# Minibinder variants against anthocyanidin-3-O-glucoside rhamnosyltransferase-like

The target is anthocyanidin-3-O-glucoside rhamnosyltransferase-like from *Cryptomeria japonica*.

Target sequence: MAEEKKRELRMVMFPWLAYGRIGPFIELAKNLARHGLKIIFVSTPLNIKRIKQQVLDAPGIDLMELAMPSVEGLPTGVESSTDCVKREHTPLLLSLLPVALDLFEKPFEALLEQLSPDFMMYDVLRYWVRRVASKLPNPIPAILCHVQYMFGFGRGVCGVFVEAHEAASVPCWITHA

Starting binder: MKLKPVPEIVLIAKHKKTGEIITHFISLDNPKKAIEMLKILVKMFKETGKYELFVGLVGILEPED

Predicted complex (target, then binder):
Amino acid sequence: MAEEKKRELRMVMFPWLAYGRIGPFIELAKNLARHGLKIIFVSTPLNIKRIKQQVLDAPGIDLMELAMPSVEGLPTGVESSTDCVKREHTPLLLSLLPVALDLFEKPFEALLEQLSPDFMMYDVLRYWVRRVASKLPNPIPAILCHVQYMFGFGRGVCGVFVEAHEAASVPCWITHA
Amino acid sequence: MKLKPVPEIVLIAKHKKTGEIITHFISLDNPKKAIEMLKILVKMFKETGKYELFVGLVGILEPED
């Protein structure tokens, strides 16, 4: 009986620069699009190039690029953790991706102002990402999506997070039994 | 270091068979839209039939400006 909303709801998705993070976000984007959202999936040029085929059959998902920032010591063509492991000096390159991530703040803020979405979803444990959404003239919800695997009796697989910036003590479990 | 709590809605989805936990923290700077997002996510997870859901309110400790 209730009349539902008729307006188009738009969400910007900004996943971390790791191939294992982008894939799950694409599946989430497809599910959200099936529930009526228009998704603007934002990543760097190489990461967008890699996922284009995964979304060819996914109406409601638009891809958008943010240029990879220049960081001293980070070569052209290194835009994900997967790119780092194919090269010499992998630990150094992996340490530079968070530095590049923090340089996205101003371009991402400008993108959110330009797009005026209803929601923004991310999985990066950087407080500036939420703050960019809260600082907009009309603030929007920022949704931090975190996937965690509990150790069970021989069934647990630890998550793929390898950076030390995650809030591992988040009480992701408040069980009623 | 000075920390302040930032209120957020937390939605926890625990997969019934694998025990995988997916957690969404939804900021409350726009409470009406935050509730809209919560409803969408709950509907999405419920329609799969695969998850136990828990909704709560938390204070996320962040550095002050």
């Amino acid at each position: 009986m209730a009349e539902e909303k008729k307006r188009e709801l738009r969400m910007v998705m900004f996943p971390w620069l790791a191939y294992g993070r982008i894939g799950p976000f694409i599946e989430l984007a497809k599910n959200l699009a099936r529930h009526g959202l228009k998704i603007i999936f934002v990543s760097t040029p190489l990461n967008i190039k890699r996922i284009k085929q995964q979304v060819l059959d996914a109406p409601g998902i638009d891809l958008m690029e943010l240029a990879m920032p220049s960081v001293e010591g980070l070569p052209t063509g290194v835009e994900s953790s997967t790119d780092c492991v194919k090269r010499e000096h992998t630990p150094l390159l992996l340490s530079l991706l968070p530095v590049a991530l923090d340089l996205f703040e101003k371009p991402f803020e400008a993108l959110l102002e330009q797009l005026s979405p209803d929601f923004m979803m991310y999985d990066v444990l950087r407080y500036w990402v939420r703050r960019v959404a809260s600082k907009l003239p009309n603030p929007i919800p920022a949704i931090l999506c975190h996937v965690q695997y509990m150790f069970g009796f021989g069934r647990g697989v630890c998550g793929v997070f390898v950076e030390a910036h995650e809030a591992a003590s988040v009480p992701c479990w408040i069980t009623h039994a | 270091m000075k920390l302040k709590p930032v209120p957020e809605i937390v939605l926890i989805a625990k997969h019934k068979k694998t025990g995988e936990i997916i957690t969404h923290f939804i900021s409350l700077d726009n409470p009406k839209k935050a509730i809209e997002m919560l409803k969408i996510l709950v509907k999405m997870f419920k329609e799969t039939g695969k998850y136990e859901l828990f909704v709560g309110l938390v204070g996320i400790l962040e550095p002050e400006d």

Structures and binding outcomes here were all inferred by computation; none was observed in an experiment.

## The far end of helix 1

The first variant combined two changes to the starting binder, Thr18 to Ile and Glu47 to Tyr. It ranked level with the starting design, which remained the running best. Thr18, in a loop, had no steady contact with the target, and neither did Ile18. On helix 1, Glu47 had hydrogen-bonded to the target's His35 and packed against it; Tyr47 kept only the packing. The pose shifted, and binder residues Ile35, Leu38 and Val55 picked up contacts with the target's Thr175, Val170 and Ile174. Aromatic packing on His35 may have made up for the lost hydrogen bond.

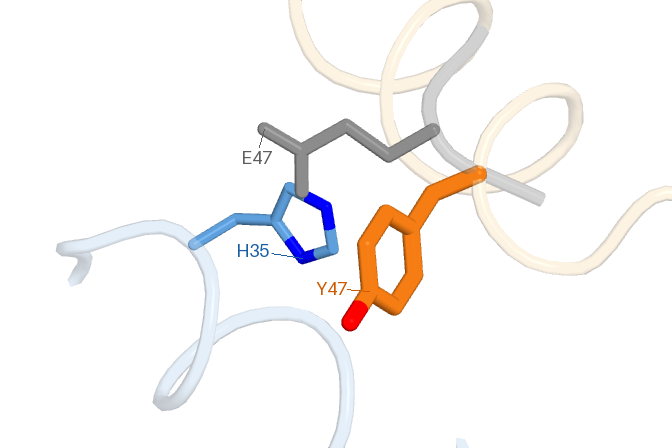
Close-up of Glu47 to Tyr with the target's His35, showing the old side chain in gray, the new one in orange and the target in blue. Only one of the repeated predictions is pictured each time, with dashes for its possible hydrogen bonds; the text goes by what most predictions agree on, which may be fewer bonds.

## Position 12 on strand 1, and its partners

Another variant changed Ile12 to Leu, Ser27 to Lys and Leu41 to Glu. It ranked far lower, so the starting design stayed in place. Ile12, on strand 1, had no steady target contact. Ser27, on strand 2, had packed on the target's Arg130 and hydrogen-bonded to the backbone of Ala142 through both its side chain and its own backbone. Leu41, on helix 1, had only brushed Leu32. No binding pose was predicted with confidence, so the new contacts cannot be read. Lys27 would have put a positive charge near Arg130, a possible cause, but the three changes were not separated.

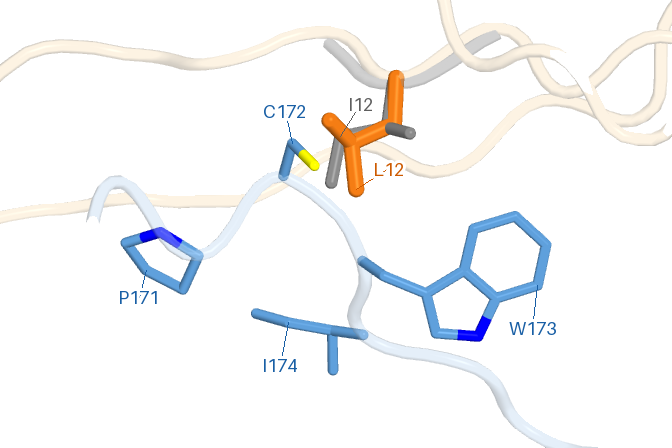
Close-up of Ile12 to Leu, with the variant laid onto the earlier design's pose and the target's Pro171, Cys172, Trp173 and Ile174 drawn.

Next came Ile12 to Val, Ile40 to Tyr and Glu62 to Leu. This variant heavily underperformed the running best in silico and was not carried forward. In the starting design, Ile40 on helix 1 packed on the target's Leu37, while Glu62 on strand 3 formed salt bridges with Arg130 and Arg131. The variant's pose was again too uncertain to interpret. Uncharged Leu62 could not have kept those salt bridges, which may have contributed to the fall.

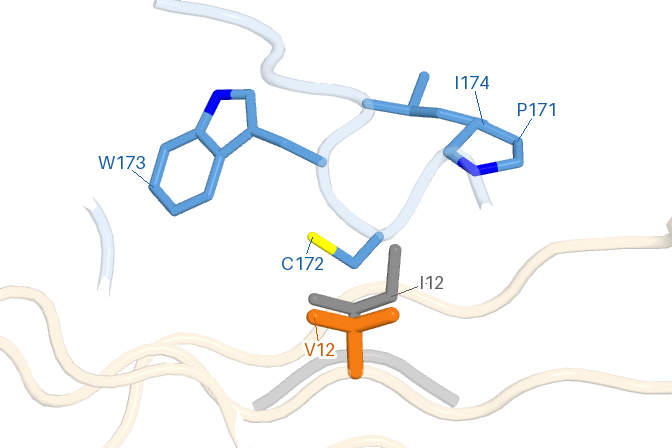
Close-up of Ile12 to Val, with the variant laid onto the earlier design's pose and the target's Pro171, Cys172, Trp173 and Ile174 drawn.

A further variant paired Ile12 to Leu with Glu47 to Asn. Its predicted affinity was essentially unchanged, and the starting design was kept. Leu12 still had no steady target contact. Asn47 retained the hydrogen bond to the target's His35 but not the packing. The pose moved, and the binder's Asp65 gained a salt bridge with Arg131. Since Leu12 was tolerated here, it was probably not the main cause of the earlier large loss in which it took part.

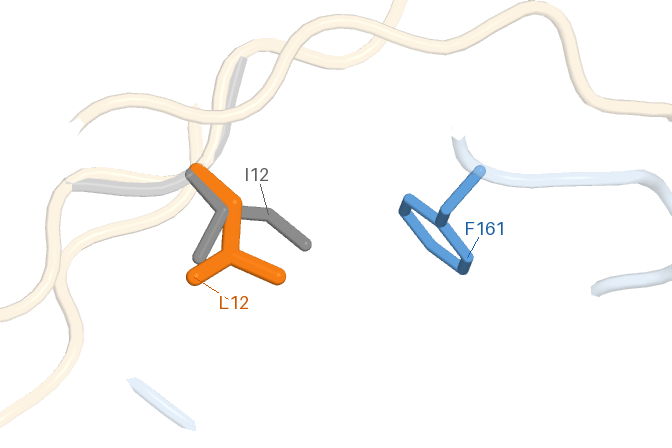
Close-up of Ile12 to Leu, with the old binder laid onto the new pose and the target's Phe161 drawn.

## The arginine pair, Arg130 and Arg131

The next variant changed Glu8 to Met and Glu62 to Lys. The predicted effect was strongly negative, and the running best did not change. On strand 1, Glu8 had made only slight contact with the target's Arg130, whereas Met8 packed against it. On strand 3, Glu62 lost its salt bridges with Arg130 and Arg131, and Lys62 sat with its positive charge close to Arg130. Repulsion between like charges is a plausible reason for the drop, though Met8 was present too.

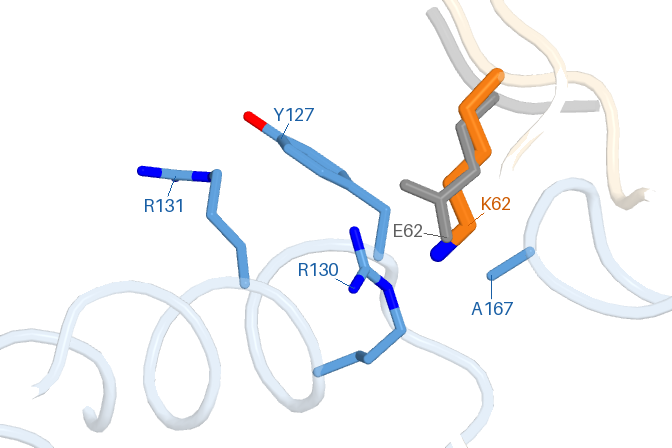
Close-up of Glu62 to Lys with the target's Tyr127, Arg130, Arg131 and Ala167.

## The turn into helix 1

One variant brought together Ile22 to Ser, Asn30 to Trp and Ala34 to Ser. It was predicted to impair binding severely, leaving the starting design as the running best. On strand 2, Ile22 had packed on the target's Val147; Ser22 made only faint contact with Cys145, His146 and Val147. In the loop before helix 1, the Asn30 side chain had hydrogen-bonded to the backbone of Pro139, while Trp30 packed on Ser134, Pro139 and Ile140. Position 34 grazed Pro141 before and after. The pose shifted, costing Lys33 its salt bridge with Asp118, Ser27 its packing on Arg130 and Asp29 its packing on Ser134, although Glu8 gained a salt bridge with Arg130. Bulky Trp30 may have displaced its neighbors, but no variant isolated it.

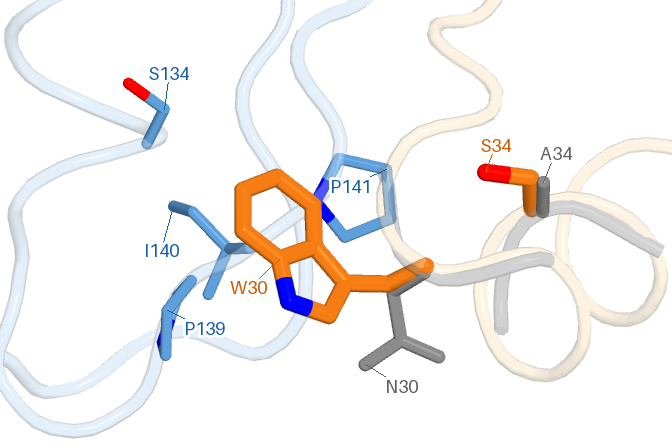
Close-up of Asn30 to Trp and Ala34 to Ser, with the old binder laid onto the new pose and the target's Ser134, Pro139, Ile140 and Pro141 drawn.

Glu20 to Lys, Lys33 to Ile and Phe54 to Met were then combined. The variant ranked far below the starting design, which was retained. Glu20, on strand 2, had packed on the target's Val147 and Tyr149. Lys33, on helix 1, had formed a salt bridge with Asp118 and packed on Pro141. Phe54, on strand 3, had no steady contact. No trustworthy pose emerged for the variant. Ile33 has no charge to pair with Asp118, a likely but unproven contributor.

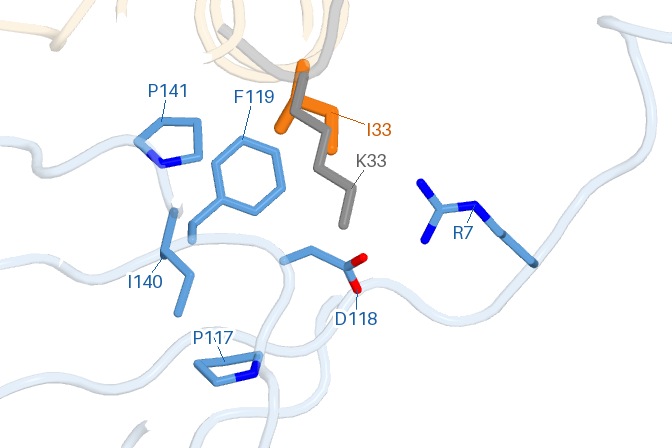
Close-up of Lys33 to Ile with the target's Arg7, Pro117, Asp118, Phe119, Ile140 and Pro141.

## Strand 3 and the middle of strand 2

Here Phe54 to Tyr was joined with Glu62 to Lys. The pair neither helped nor hurt in silico, and the starting design stayed the running best. Tyr54 packed on the target's Ile174, Thr175 and His176, where Phe54 had made no steady contact. Lys62 gave up the salt bridges with Arg130 and Arg131 and packed on Tyr127. Asp29 lost its salt bridge with Arg130, while Glu8 gained one. That negative charge at position 8 may have helped this variant tolerate Lys62; the earlier variant with Lys62 had Met8 instead.

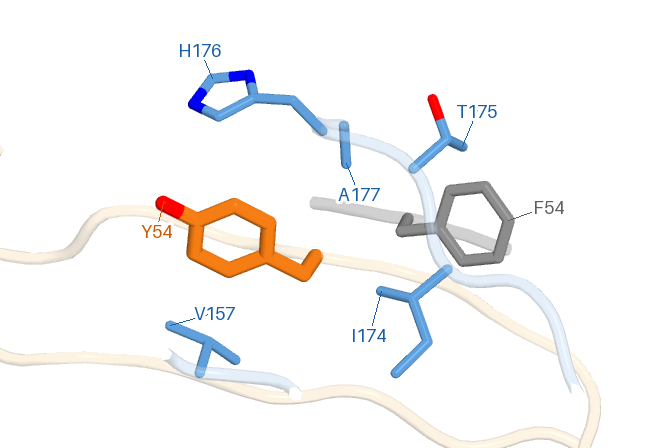
Close-up of Phe54 to Tyr with the target's Val157, Ile174, Thr175, His176 and Ala177.

The following variant carried His24 to Phe and Phe54 to Trp. It outperformed the starting design in silico and became the new running best. His24, in the middle of strand 2, had packed on the target's Ile143 and Cys145. Phe24 kept both contacts and added Leu28 and Met121. Trp54 made no steady target contact, and Lys43 lost its packing on His35 as the pose shifted. The nonpolar aromatic ring of Phe24 plausibly suited this greasy pocket better than His, but the two changes arrived together.

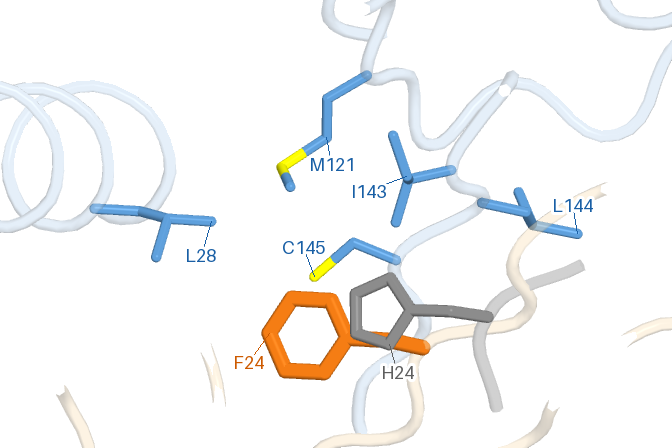
Close-up of His24 to Phe with the target's Leu28, Met121, Ile143, Leu144 and Cys145.

## Helix 1 beside Leu9 and Phe119

Starting now from the binder with Phe24 and Trp54, a variant changed Ile35 to Val, Glu36 to Gln and Ile60 to Leu. Its predicted affinity was about the same, and the running best was unchanged. Position 35 had no steady target contact with either residue. Glu36, on helix 1, packed on the target's Leu9 and Phe119 in the running best, and Gln36 did likewise. Leu60, on strand 3, only skimmed Ala168 and Ser169. The contacts at position 36 evidently did not depend on a negative charge.

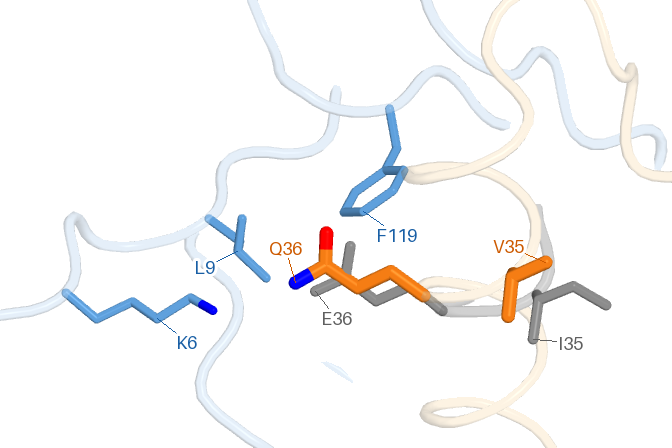
Close-up of Glu36 to Gln and Ile35 to Val with the target's Lys6, Leu9 and Phe119.

Lys14 to Arg and Glu36 to Gln formed the next variant. It tied with the running best, which was kept. Position 14, on strand 1, lacked steady target contact before and after the change. Gln36 again packed on Leu9 and Phe119, as Glu36 had. With similar size and unchanged contacts, a flat result was unsurprising.

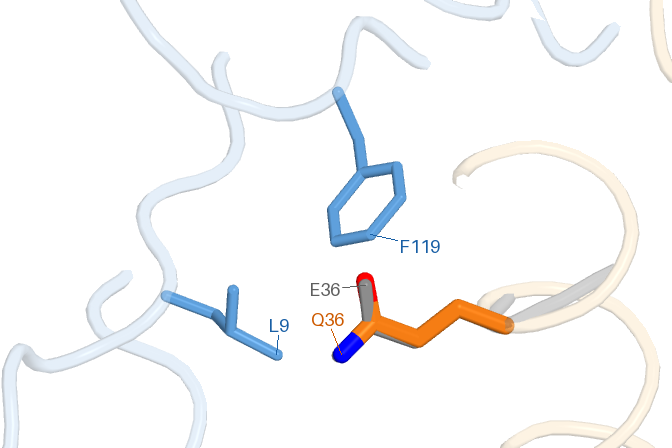
Close-up of Glu36 to Gln with the target's Leu9 and Phe119.

## Nonpolar contacts on strands 1 and 2 and helix 1

Another variant changed Ile22 to Leu, Ala34 to Gly and Leu41 to Phe. It ranked lower than the running best and was set aside. Leu22 still packed on the target's Val147, and Gly34 still grazed Pro141. Phe41 packed on Leu32, Met121 and Ile143, where Leu41 had barely met Leu32. The contacts do not account for the decline. Gly34 may have loosened the helix, since glycine is flexible, but this was not tested alone.

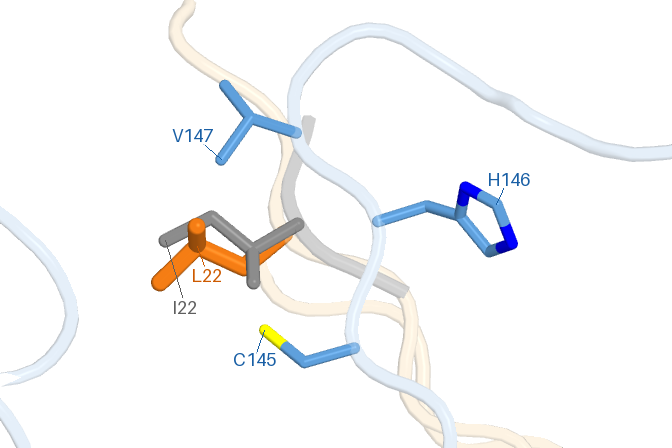
Close-up of Ile22 to Leu with the target's Cys145, His146 and Val147.

Val6 to Ile and Glu47 to Asp were tried as a pair. The predicted effect was neutral, so the running best stood. On strand 1, Ile6 packed on the target's Arg130, which Val6 had scarcely contacted. On helix 1, Asp47 kept the hydrogen bond to His35 that Glu47 had made. The extra packing from Ile6 was apparently too small a gain to matter.

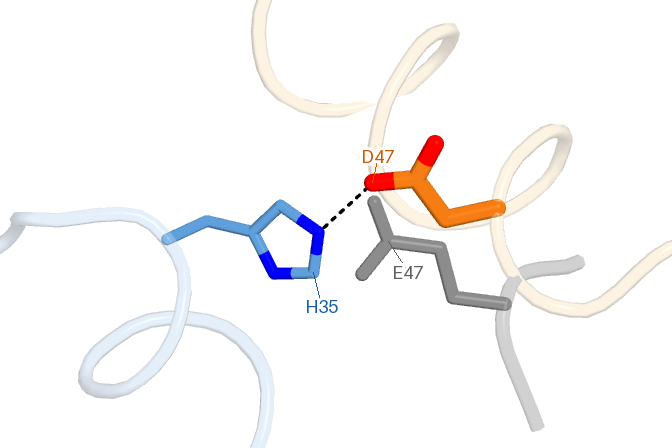
Close-up of Glu47 to Asp with the target's His35.

## Strand 3, helix 1 and the start of strand 1

The next variant combined Lys46 to Glu with Trp54 to Phe. It performed on a par with the running best and did not replace it. Neither position had steady target contact before or after, although the pose shifted. Returning position 54 to Phe cost nothing visible, which hints that Phe24 mattered more than Trp54 in the earlier gain. Lys46 to Glu was present as well, so the hint is weak.

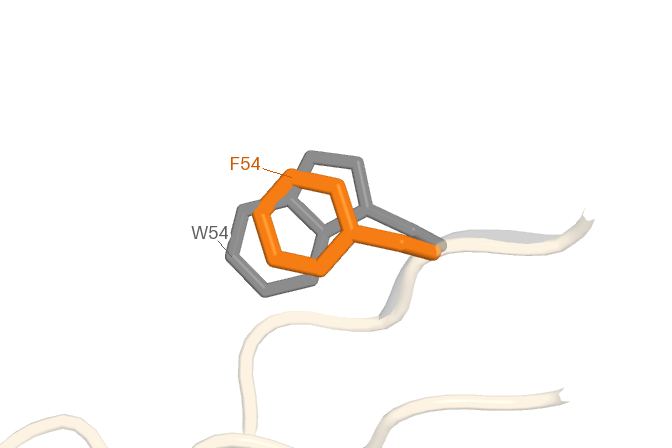
Close-up of Trp54 to Phe, with the old binder laid onto the new pose and no target residue close enough to be drawn.

Ile35 to Val and Ile60 to Leu were then paired. Binding was predicted to be neither improved nor impaired, and the running best remained. None of the old or new side chains made steady contact with the target. These were swaps between nonpolar residues of similar size, which fits the flat result.

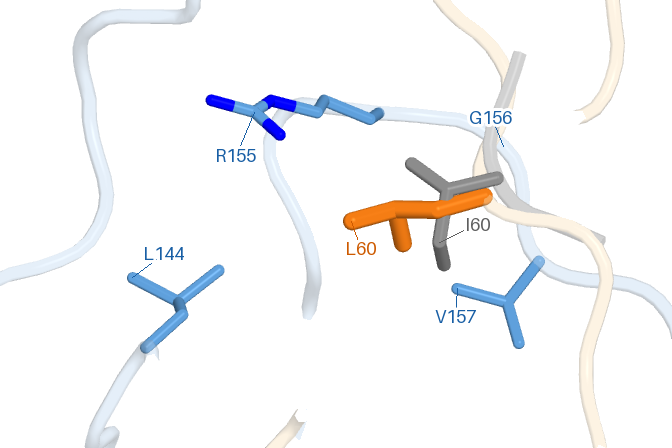
Close-up of Ile60 to Leu with the target's Leu144, Arg155, Gly156 and Val157.

One variant put Glu8 to His, Glu36 to Gln and Ile60 to Leu together. It ranked higher than the running best and took its place. His8, like Glu8, only lightly touched the target's Arg130. Gln36 kept its packing on Leu9 and Phe119, Leu60 packed on Phe161, and Val6 now packed on Arg130. Gln36 and Leu60 had already appeared together without a gain, so His8 may have been important, but its contacts do not show how and it was not tested alone.

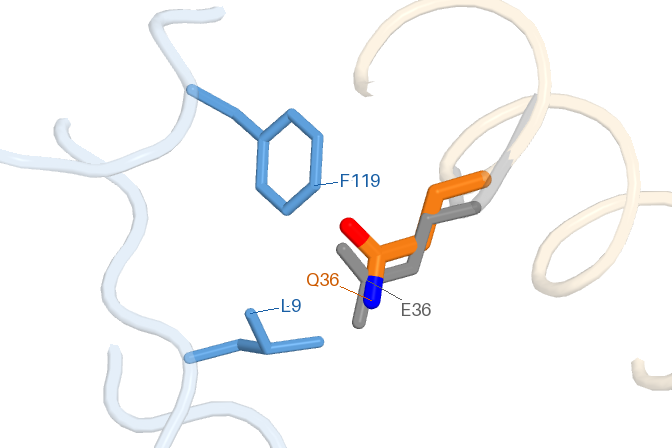
Close-up of Glu36 to Gln with the target's Leu9 and Phe119.

## The finished design

That last variant was the overall best, and it ranked far higher than the starting binder in silico. It carried His8, Phe24, Gln36, Trp54 and Leu60.

Final binder: MKLKPVPHIVLIAKHKKTGEIITFFISLDNPKKAIQMLKILVKMFKETGKYELWVGLVGLLEPED

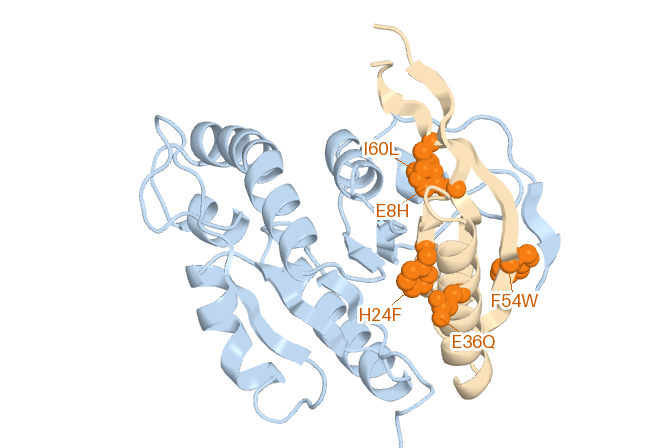
The whole final complex, with the target in pale blue, the binder in pale orange and the side chains that differ from the start as orange spheres.

## What this target wants from a binder

The predictions favor a binder whose strand 2 pairs with the target through backbone hydrogen bonds, from Ile21, Thr23, Phe25 and Ser27 to Gln148, His146, Leu144 and Ala142. Between them, position 24 appears to want a nonpolar aromatic side chain against Leu28, Met121, Ile143 and Cys145. Phe24 arrived with Trp54, so its share of the gain is likely rather than proven. Position 22 faces Val147 and seems to call for a nonpolar residue; Ser lost most of that contact in a variant that fell sharply.

Around Arg130 and Arg131, negative charge looks useful. Asp29 and Glu62 supplied it in the final design. Lys62 was neutral in one variant and part of a large loss in another, so it is risky rather than forbidden. On helix 1, keeping Lys33 opposite Asp118 is the cautious choice, since the one variant that removed it did badly, though with other changes.

Some positions were forgiving. Position 47 accepted Tyr, Asn or Asp beside His35, and position 36 accepted Gln beside Leu9 and Phe119. Position 54 accepted Phe, Tyr or Trp, and Trp54 packed on Ile174, Thr175 and His176 in the final design.

The predictions advise against large or charge-altering changes at Ser27, Asn30 and Lys33, and against several such changes at once. Extra contact alone is a poor guide: Phe41 gained packing, yet its variant ranked lower.